Interviewer: What surface does this binder cover?

Designer: A patch of strands and loops on a bulb-type lectin domain-containing protein from Fusarium, with aromatic rings, acidic side chains and accessible backbone. Every structure and outcome here is computed, and none comes from an experiment.

Interviewer: The target sequence is: MGRLDNDNWLYPGDSLTSESGSNEFRMQDDGKIAIYWEGEFVWQNTEDQRDDIKGVHLQDDGNFVLYTHDDEAVWASDTSGQGDEVYLVVQDDGNVVLYKGEDDEAEAVWATSTNQI

The starting minibinder, 69 residues with two helices facing the target, is: DNKKIRAIIARILFKQSQFVQKIMNKMLQYPEKNKKSMSKKEKRLFDIIDKILSRILHLLQKLLRKAFQ

Predicted structure:
């Protein structure tokens, strides 16, 4: 539901929503990726707007990479080498996490650390 | 000018939050085999550092949210 499977893209205008519906991860038209809790801004990957962003790709090497239309990488999670079992989850606690492995074997390999505490 | 000062503070807070997040993500990616070879004292220290960084990051994120209002 709020999950991006390996080797998939989010394009400008796309979003993922947590199971509860409260939390949203957006690939925005201004070129940023951002998190909202009940519509309130929480986190963004960069301060800089860009008009040349193609999208963000969760690659089969495990890296989560923001690309320009010229295929230039401009931001990354730096999780290359984690493999093709990495997926993104937007969680009900407000965190957005790249996990490796399924169910009880899942390990977080990157997070925005936007969980409410 | 209050707007310019707020923008400078927001930029500093953003850069600090990204730095802390990067450290925490490197700690997440620390290979499990290395974690298993750690002594009890080293594991406790690792957990303490993670907890402190998490609190710092949440404070920075909270301040950033106020700055973006």
């Amino acid at each position: 539901m709020g999950r991006l499977d390996n080797d998939n893209w989010l394009y400008p205008g796309d979003s993922l929503t947590s199971e509860s519906g409260s939390n949203e991860f957006r690939m925005q038209d201004d070129g940023k990726i951002a998190i909202y809790w009940e519509g309130e801004f929480v986190w963004q990957n960069t301060e800089d707007q860009r008009d040349d962003i193609k999208g963000v790709h969760l690659q089969d090497d495990g890296n989560f990479v923001l690309y320009t239309h010229d295929d230039e990488a401009v931001w990354a999670s730096d999780t290359s080498g984690q493999g093709d079992e990495v997926y993104l989850v937007v969680q009900d606690d407000g965190n957005v996490v790249l996990y490796k492995g399924e169910d009880d074997e899942a390990e977080a390999v990157w997070a925005t650390s936007t969980n409410q505490i | 000018d209050n707007k310019k000062i707020r923008a400078i503070i927001a930029r500093i807070l953003f850069k600090q939050s990204q730095f802390v997040q990067k450290i925490m993500n490197k700690m997440l990616q620390y290979p499990e085999k290395n974690k298993k070879s750690m002594s009890k004292k080293e594991k406790r220290l690792f957990d303490i550092i993670d907890k402190i960084l998490s609190r710092i990051l949440h404070l920075l994120q909270k301040l950033l949210r106020k700055a973006f209002q």

What is your verdict on N25I+L57Y+H58M in the binder?

Designer: Very unfavourable; predicted binding drops sharply. Originally, Asn25 rests against target Trp110 and hydrogen-bonds to the target's Ala111 backbone, His58 bonds to target backbone at Ser113 and Asn115, and Leu57 is peripheral. The mutant cannot be placed reliably, so lost hydrogen bonds are only a possible cause.

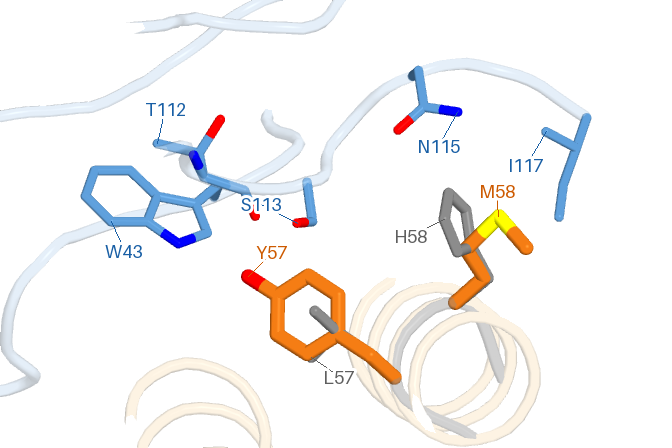
H58M and L57Y are overlaid on the earlier pose near target Thr112, Ser113 and Asn115, with old side chains gray, new ones orange and target residues blue. These views use one predicted model apiece and draw its polar contacts as dashes; some don't hold up in repeat predictions, and the text doesn't count them.

Interviewer: Does R11N+R65F gain affinity?

Designer: No, predicted affinity falls greatly. Arg11's salt bridge to target Glu47 becomes a hydrogen bond, and position 65 moves from target Val42 to Phe41. Binder Gln21 switches its backbone partner from target Ala111 to Thr112, while binder Gln61 loses its bond, suggesting a wider disturbance.

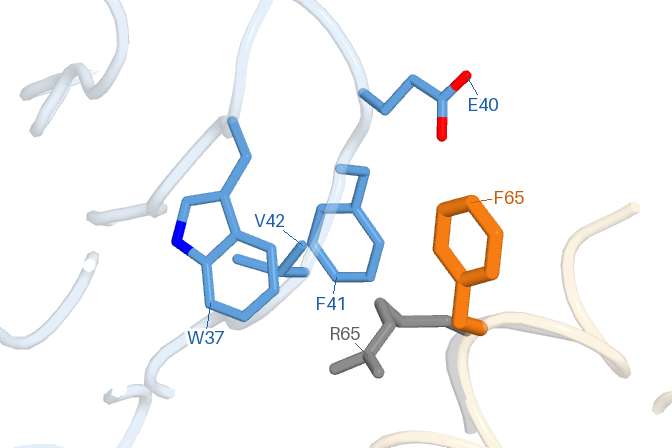
R65F is shown beside target Phe41 and Val42.

Interviewer: Is D1Q+F68R likely to harm binding?

Designer: No, it is predicted to help, and becomes the current lead. Position 1 has no stable target contact, and Arg68 lies against target Phe41 as Phe68 did. Positive charge may suit this acidic surface, but the contacts don't explain the gain.

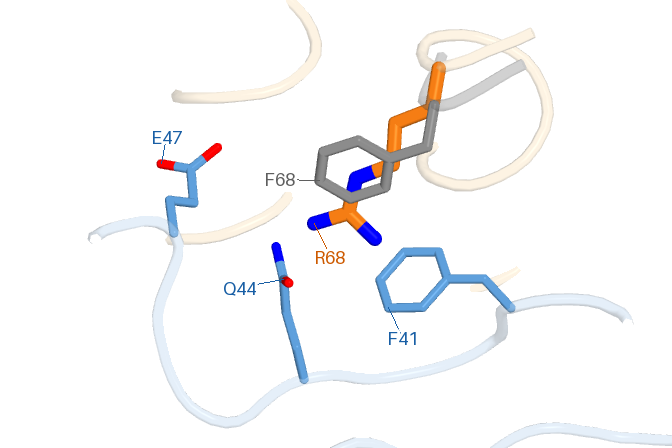
F68R is shown with target Phe41, Gln44 and Glu47.

Interviewer: Does Q21H+H58Y do anything to binding?

Designer: Yes, it greatly weakens modelled binding, leaving no dependable placement. Binder His58 only grazes the target here, whereas Gln21 hydrogen-bonds to target Trp43 and the Ala111 backbone. A rigid histidine ring may not reach both, though that replacement isn't isolated.

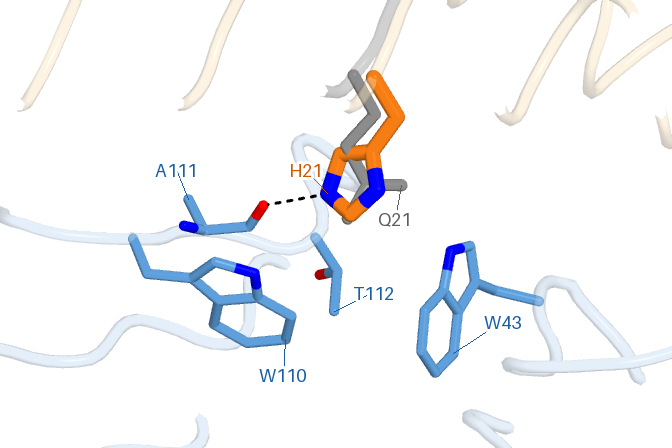
Q21H is shown among target Trp43, Ala111 and Thr112.

Interviewer: How would you judge N25I+L28Y+R65I?

Designer: Strongly unfavourable in the prediction, with no trustworthy pose. Isoleucine cannot supply Asn25's side-chain hydrogen bond, and tyrosine may crowd Leu28's place on target Ala108, Val109 and Trp110. Replacing Arg65, which touches target Val42, could also contribute.

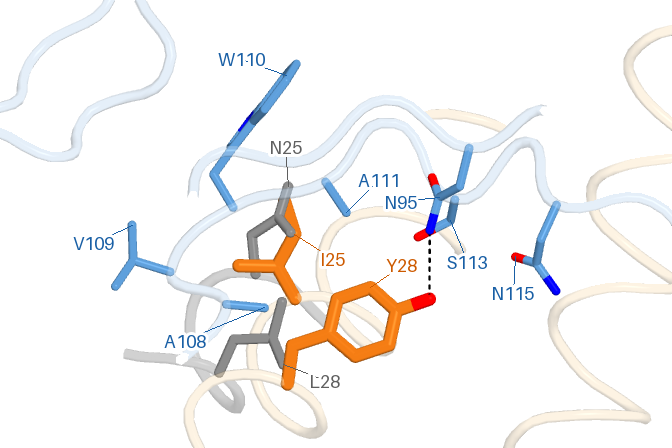
L28Y and N25I are shown near target Ala108, Val109, Trp110 and Ala111.

Interviewer: Does L28M+H58N+Q61M raise affinity?

Designer: No, computed affinity falls. Met28 keeps leucine's contacts and adds target Ala111, while position 58 stays marginal. Met61 touches target Thr114 but gives up Gln61's bonds to the target's Thr112 and Ser113 backbone, and binder Gln21 again switches partners. The added packing apparently doesn't compensate.

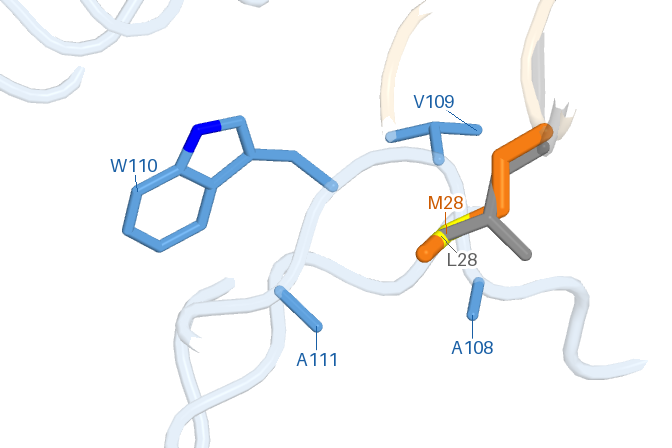
L28M is shown against target Ala108 through Ala111.

Interviewer: Would E32A+Q61R+K62R hurt binding?

Designer: No, a benefit is expected, and this mutant becomes the current lead. Ala32 removes a negative charge near target Glu107, plausibly easing repulsion. Arg61 preserves the backbone bonds to target Thr112 and Ser113, and position 62 has no lasting contact. The gain comes despite some lost packing by binder Phe14 and Arg65.

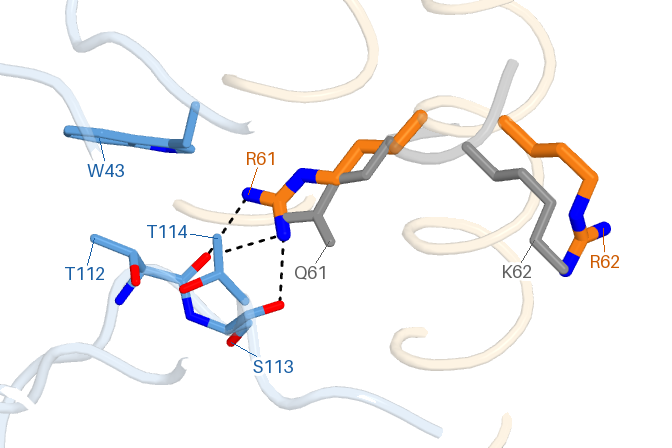
Q61R and K62R are shown with target Trp43, Thr112 and Ser113.

Interviewer: Does A10Y+Q18S+N25I affect binding at all?

Designer: Yes, predicted binding is far weaker, and the placement is uncertain. Binder Ala10 and Gln18 only brush the target beforehand, so losing Asn25's bond to target Ala111 is a reasonable suspect, though all three could matter.

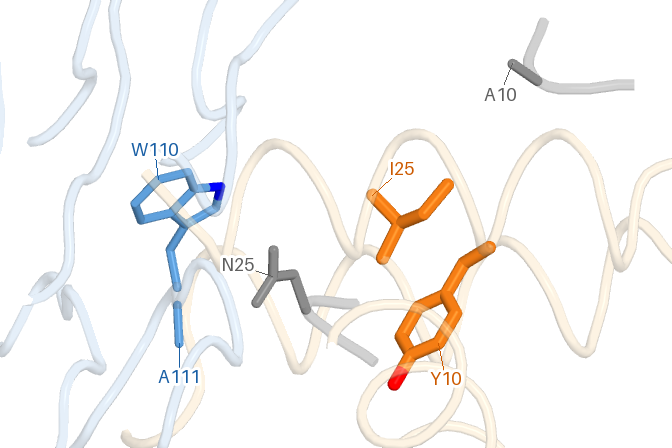
N25I and A10Y are overlaid on the earlier pose, with target Trp110 and Ala111.

Interviewer: What is your verdict on Q21L+N25V+H58Y?

Designer: Very unfavourable; modelled binding plunges and no reliable pose emerges. Binder His58 has no stable contact to lose, but Gln21 and Asn25 both bond to target Ala111. Leucine and valine could cover that polar backbone while leaving it without partners.

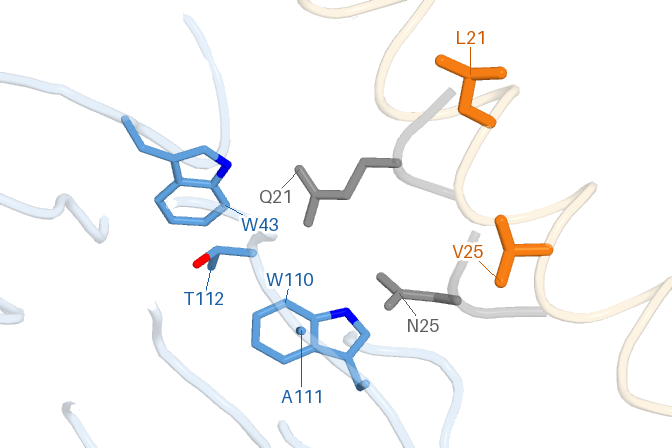
Q21L and N25V are overlaid on the earlier pose near target Trp43, Trp110 and Ala111.

Interviewer: Is Q29R+K41L+H58N a gain-of-affinity mutant?

Designer: No, it reduces predicted affinity. Arg29 retains glutamine's backbone bond to target Val109 and also reaches target Thr79. Asn58 picks up target Ile117, and binder position 41 stays out of contact. These contacts leave the decline unexplained.

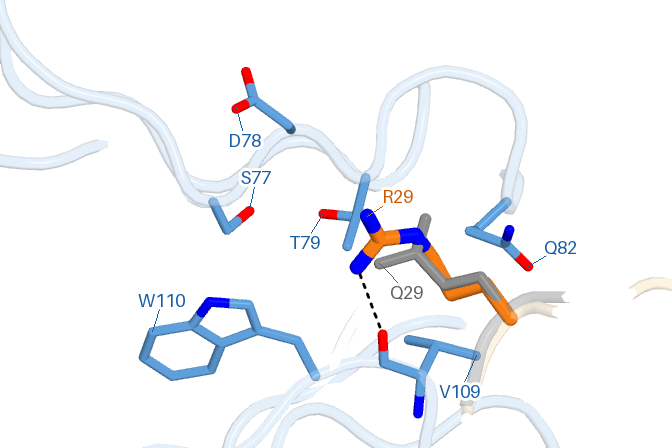
Q29R is shown near target Thr79 and Val109.

Interviewer: Is R11K+H58L+R61S likely to be harmful?

Designer: Yes, severely, by the prediction. Binder positions 11 and 58 hardly engage the target either way. Ser61 touches target Ile117 but loses arginine's bonds to target Thr112 and Ser113, perhaps because it is too short. Binder Gln21 also trades target Ala111 for Thr112.

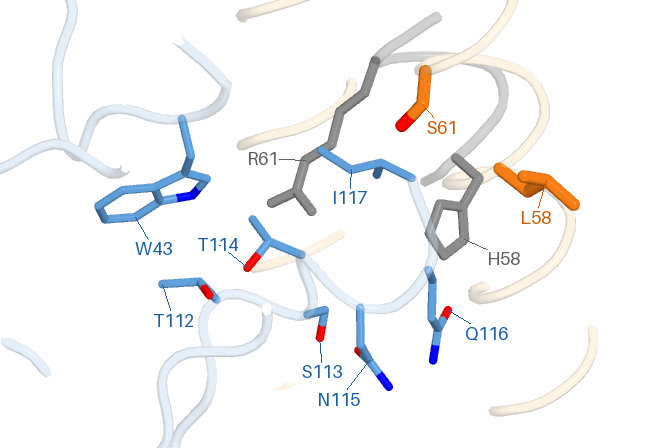
R61S and H58L are shown along target Thr112 through Ile117.

Interviewer: Does R61W+R68I change binding?

Designer: Yes, computed binding weakens greatly. Trp61 lies against target Val42, Trp43 and Thr114, and Ile68 sits more firmly on target Phe41, but Arg61's backbone bonds disappear. As with methionine at 61, hydrophobic contact seems a poor substitute.

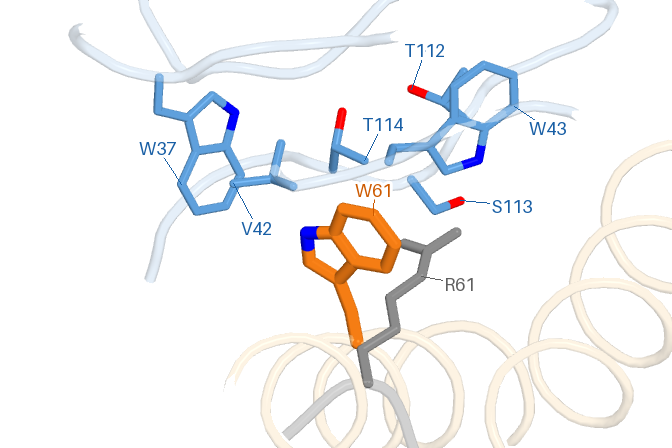
R61W is shown beside target Val42, Trp43 and Thr114.

Interviewer: How do you rate F14N+M24G+R65T?

Designer: Highly unfavourable for predicted binding, with no credible pose. Binder Phe14 covers target Thr46 and Glu47, whereas Met24 and Arg65 offer little or no contact. Asparagine provides less packing surface and glycine tends to destabilize helices, so either could contribute.

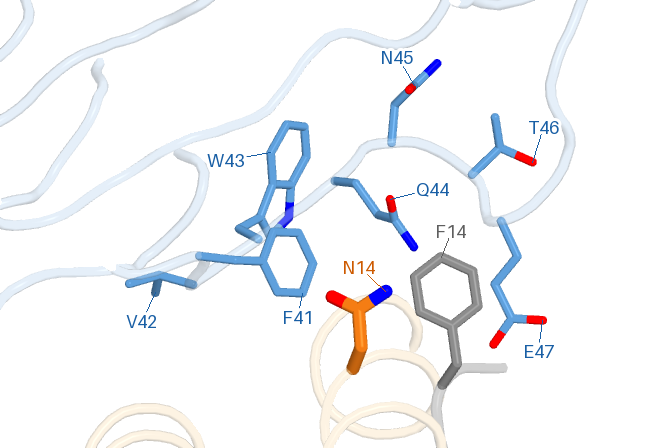
F14N is shown near target Gln44 through Glu47.

Interviewer: Does I5L+P31R+D50F improve affinity?

Designer: Yes, predicted affinity improves, making this the current lead. Binder positions 5 and 50 have no stable target contact. Arg31 just reaches target Glu107, which now also touches binder Ala32 and forms a salt bridge with binder Lys35. Removing proline may let the first helix settle there, although no mutant separates these replacements.

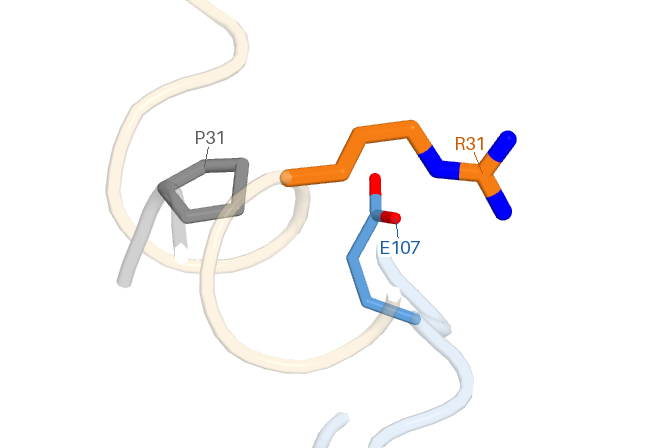
P31R is shown with target Glu107.

Interviewer: Would F14W+N25I+R68Y damage binding?

Designer: Yes, a large loss is expected. Trp14 keeps phenylalanine's contacts. Ile25 still touches target Trp110 but loses the bond to target Ala111, and Tyr68 forfeits the salt bridge that Arg68 now makes with target Glu47. Binder Gln18 also loses its backbone bond to target Asn45. With packing largely intact, the missing polar contacts are the likelier cause.

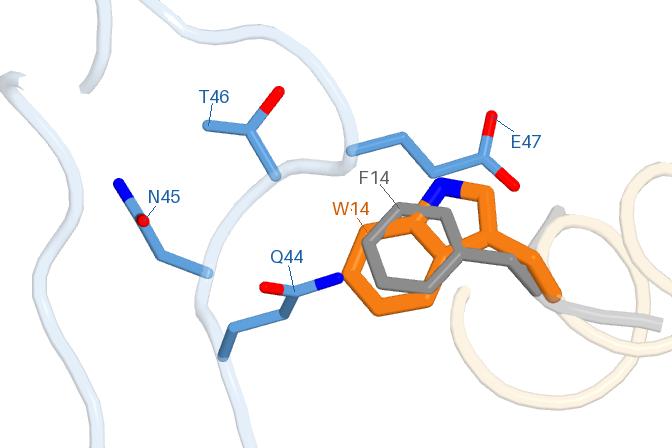
F14W is shown beside target Thr46 and Glu47.

Interviewer: Does L45I+D47I+I52L do anything to binding?

Designer: Not really; predicted binding is about the same, and the current lead stays. These positions on the binder's second helix make no persistent target contact before or after.

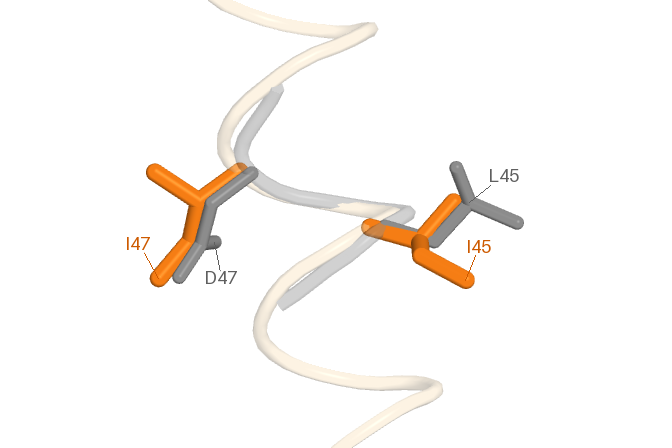
L45I and D47I are shown with no target residue close enough to draw.

Interviewer: Which design comes out best overall?

Designer: The one carrying D1Q+I5L+P31R+E32A+D50F+Q61R+K62R+F68R. It is predicted to bind far better than the start, with a confidently modelled interface.

Its sequence is: QNKKLRAIIARILFKQSQFVQKIMNKMLQYRAKNKKSMSKKEKRLFDIIFKILSRILHLLRRLLRKARQ

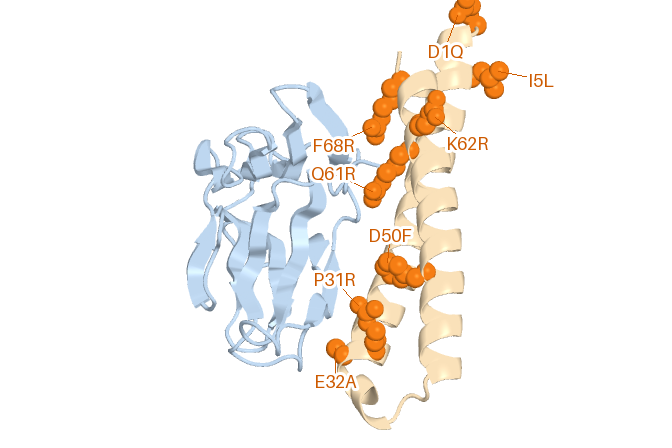
The final complex shows the target in pale blue and the binder in pale orange, with side chains that differ from the start as orange spheres.

Interviewer: What does this target want from a binder?

Designer: The predictions favour side chains that hydrogen-bond to its backbone. On the first helix, Gln21 and Asn25 meet target Ala111, Gln18 meets target Asn45, and Gln29 meets target Val109. On the second, position 61 suits a long donor, arginine or glutamine, reaching target Thr112 and Ser113.

They also favour hydrophobic packing alongside those bonds, with Phe14 on target Thr46 and Glu47, and Leu28 on target Ala108 through Trp110. Positive charge suits the acidic edges, where Lys35 pairs with target Glu107 and Arg68 with target Glu47.

Because the replacements come in groups, these preferences are inferences. The predictions argue against an acidic residue at binder position 32, possibly against proline or glycine within the first helix, and most consistently against exchanging the hydrogen bonds at 21, 25 and 61 for hydrophobic contact.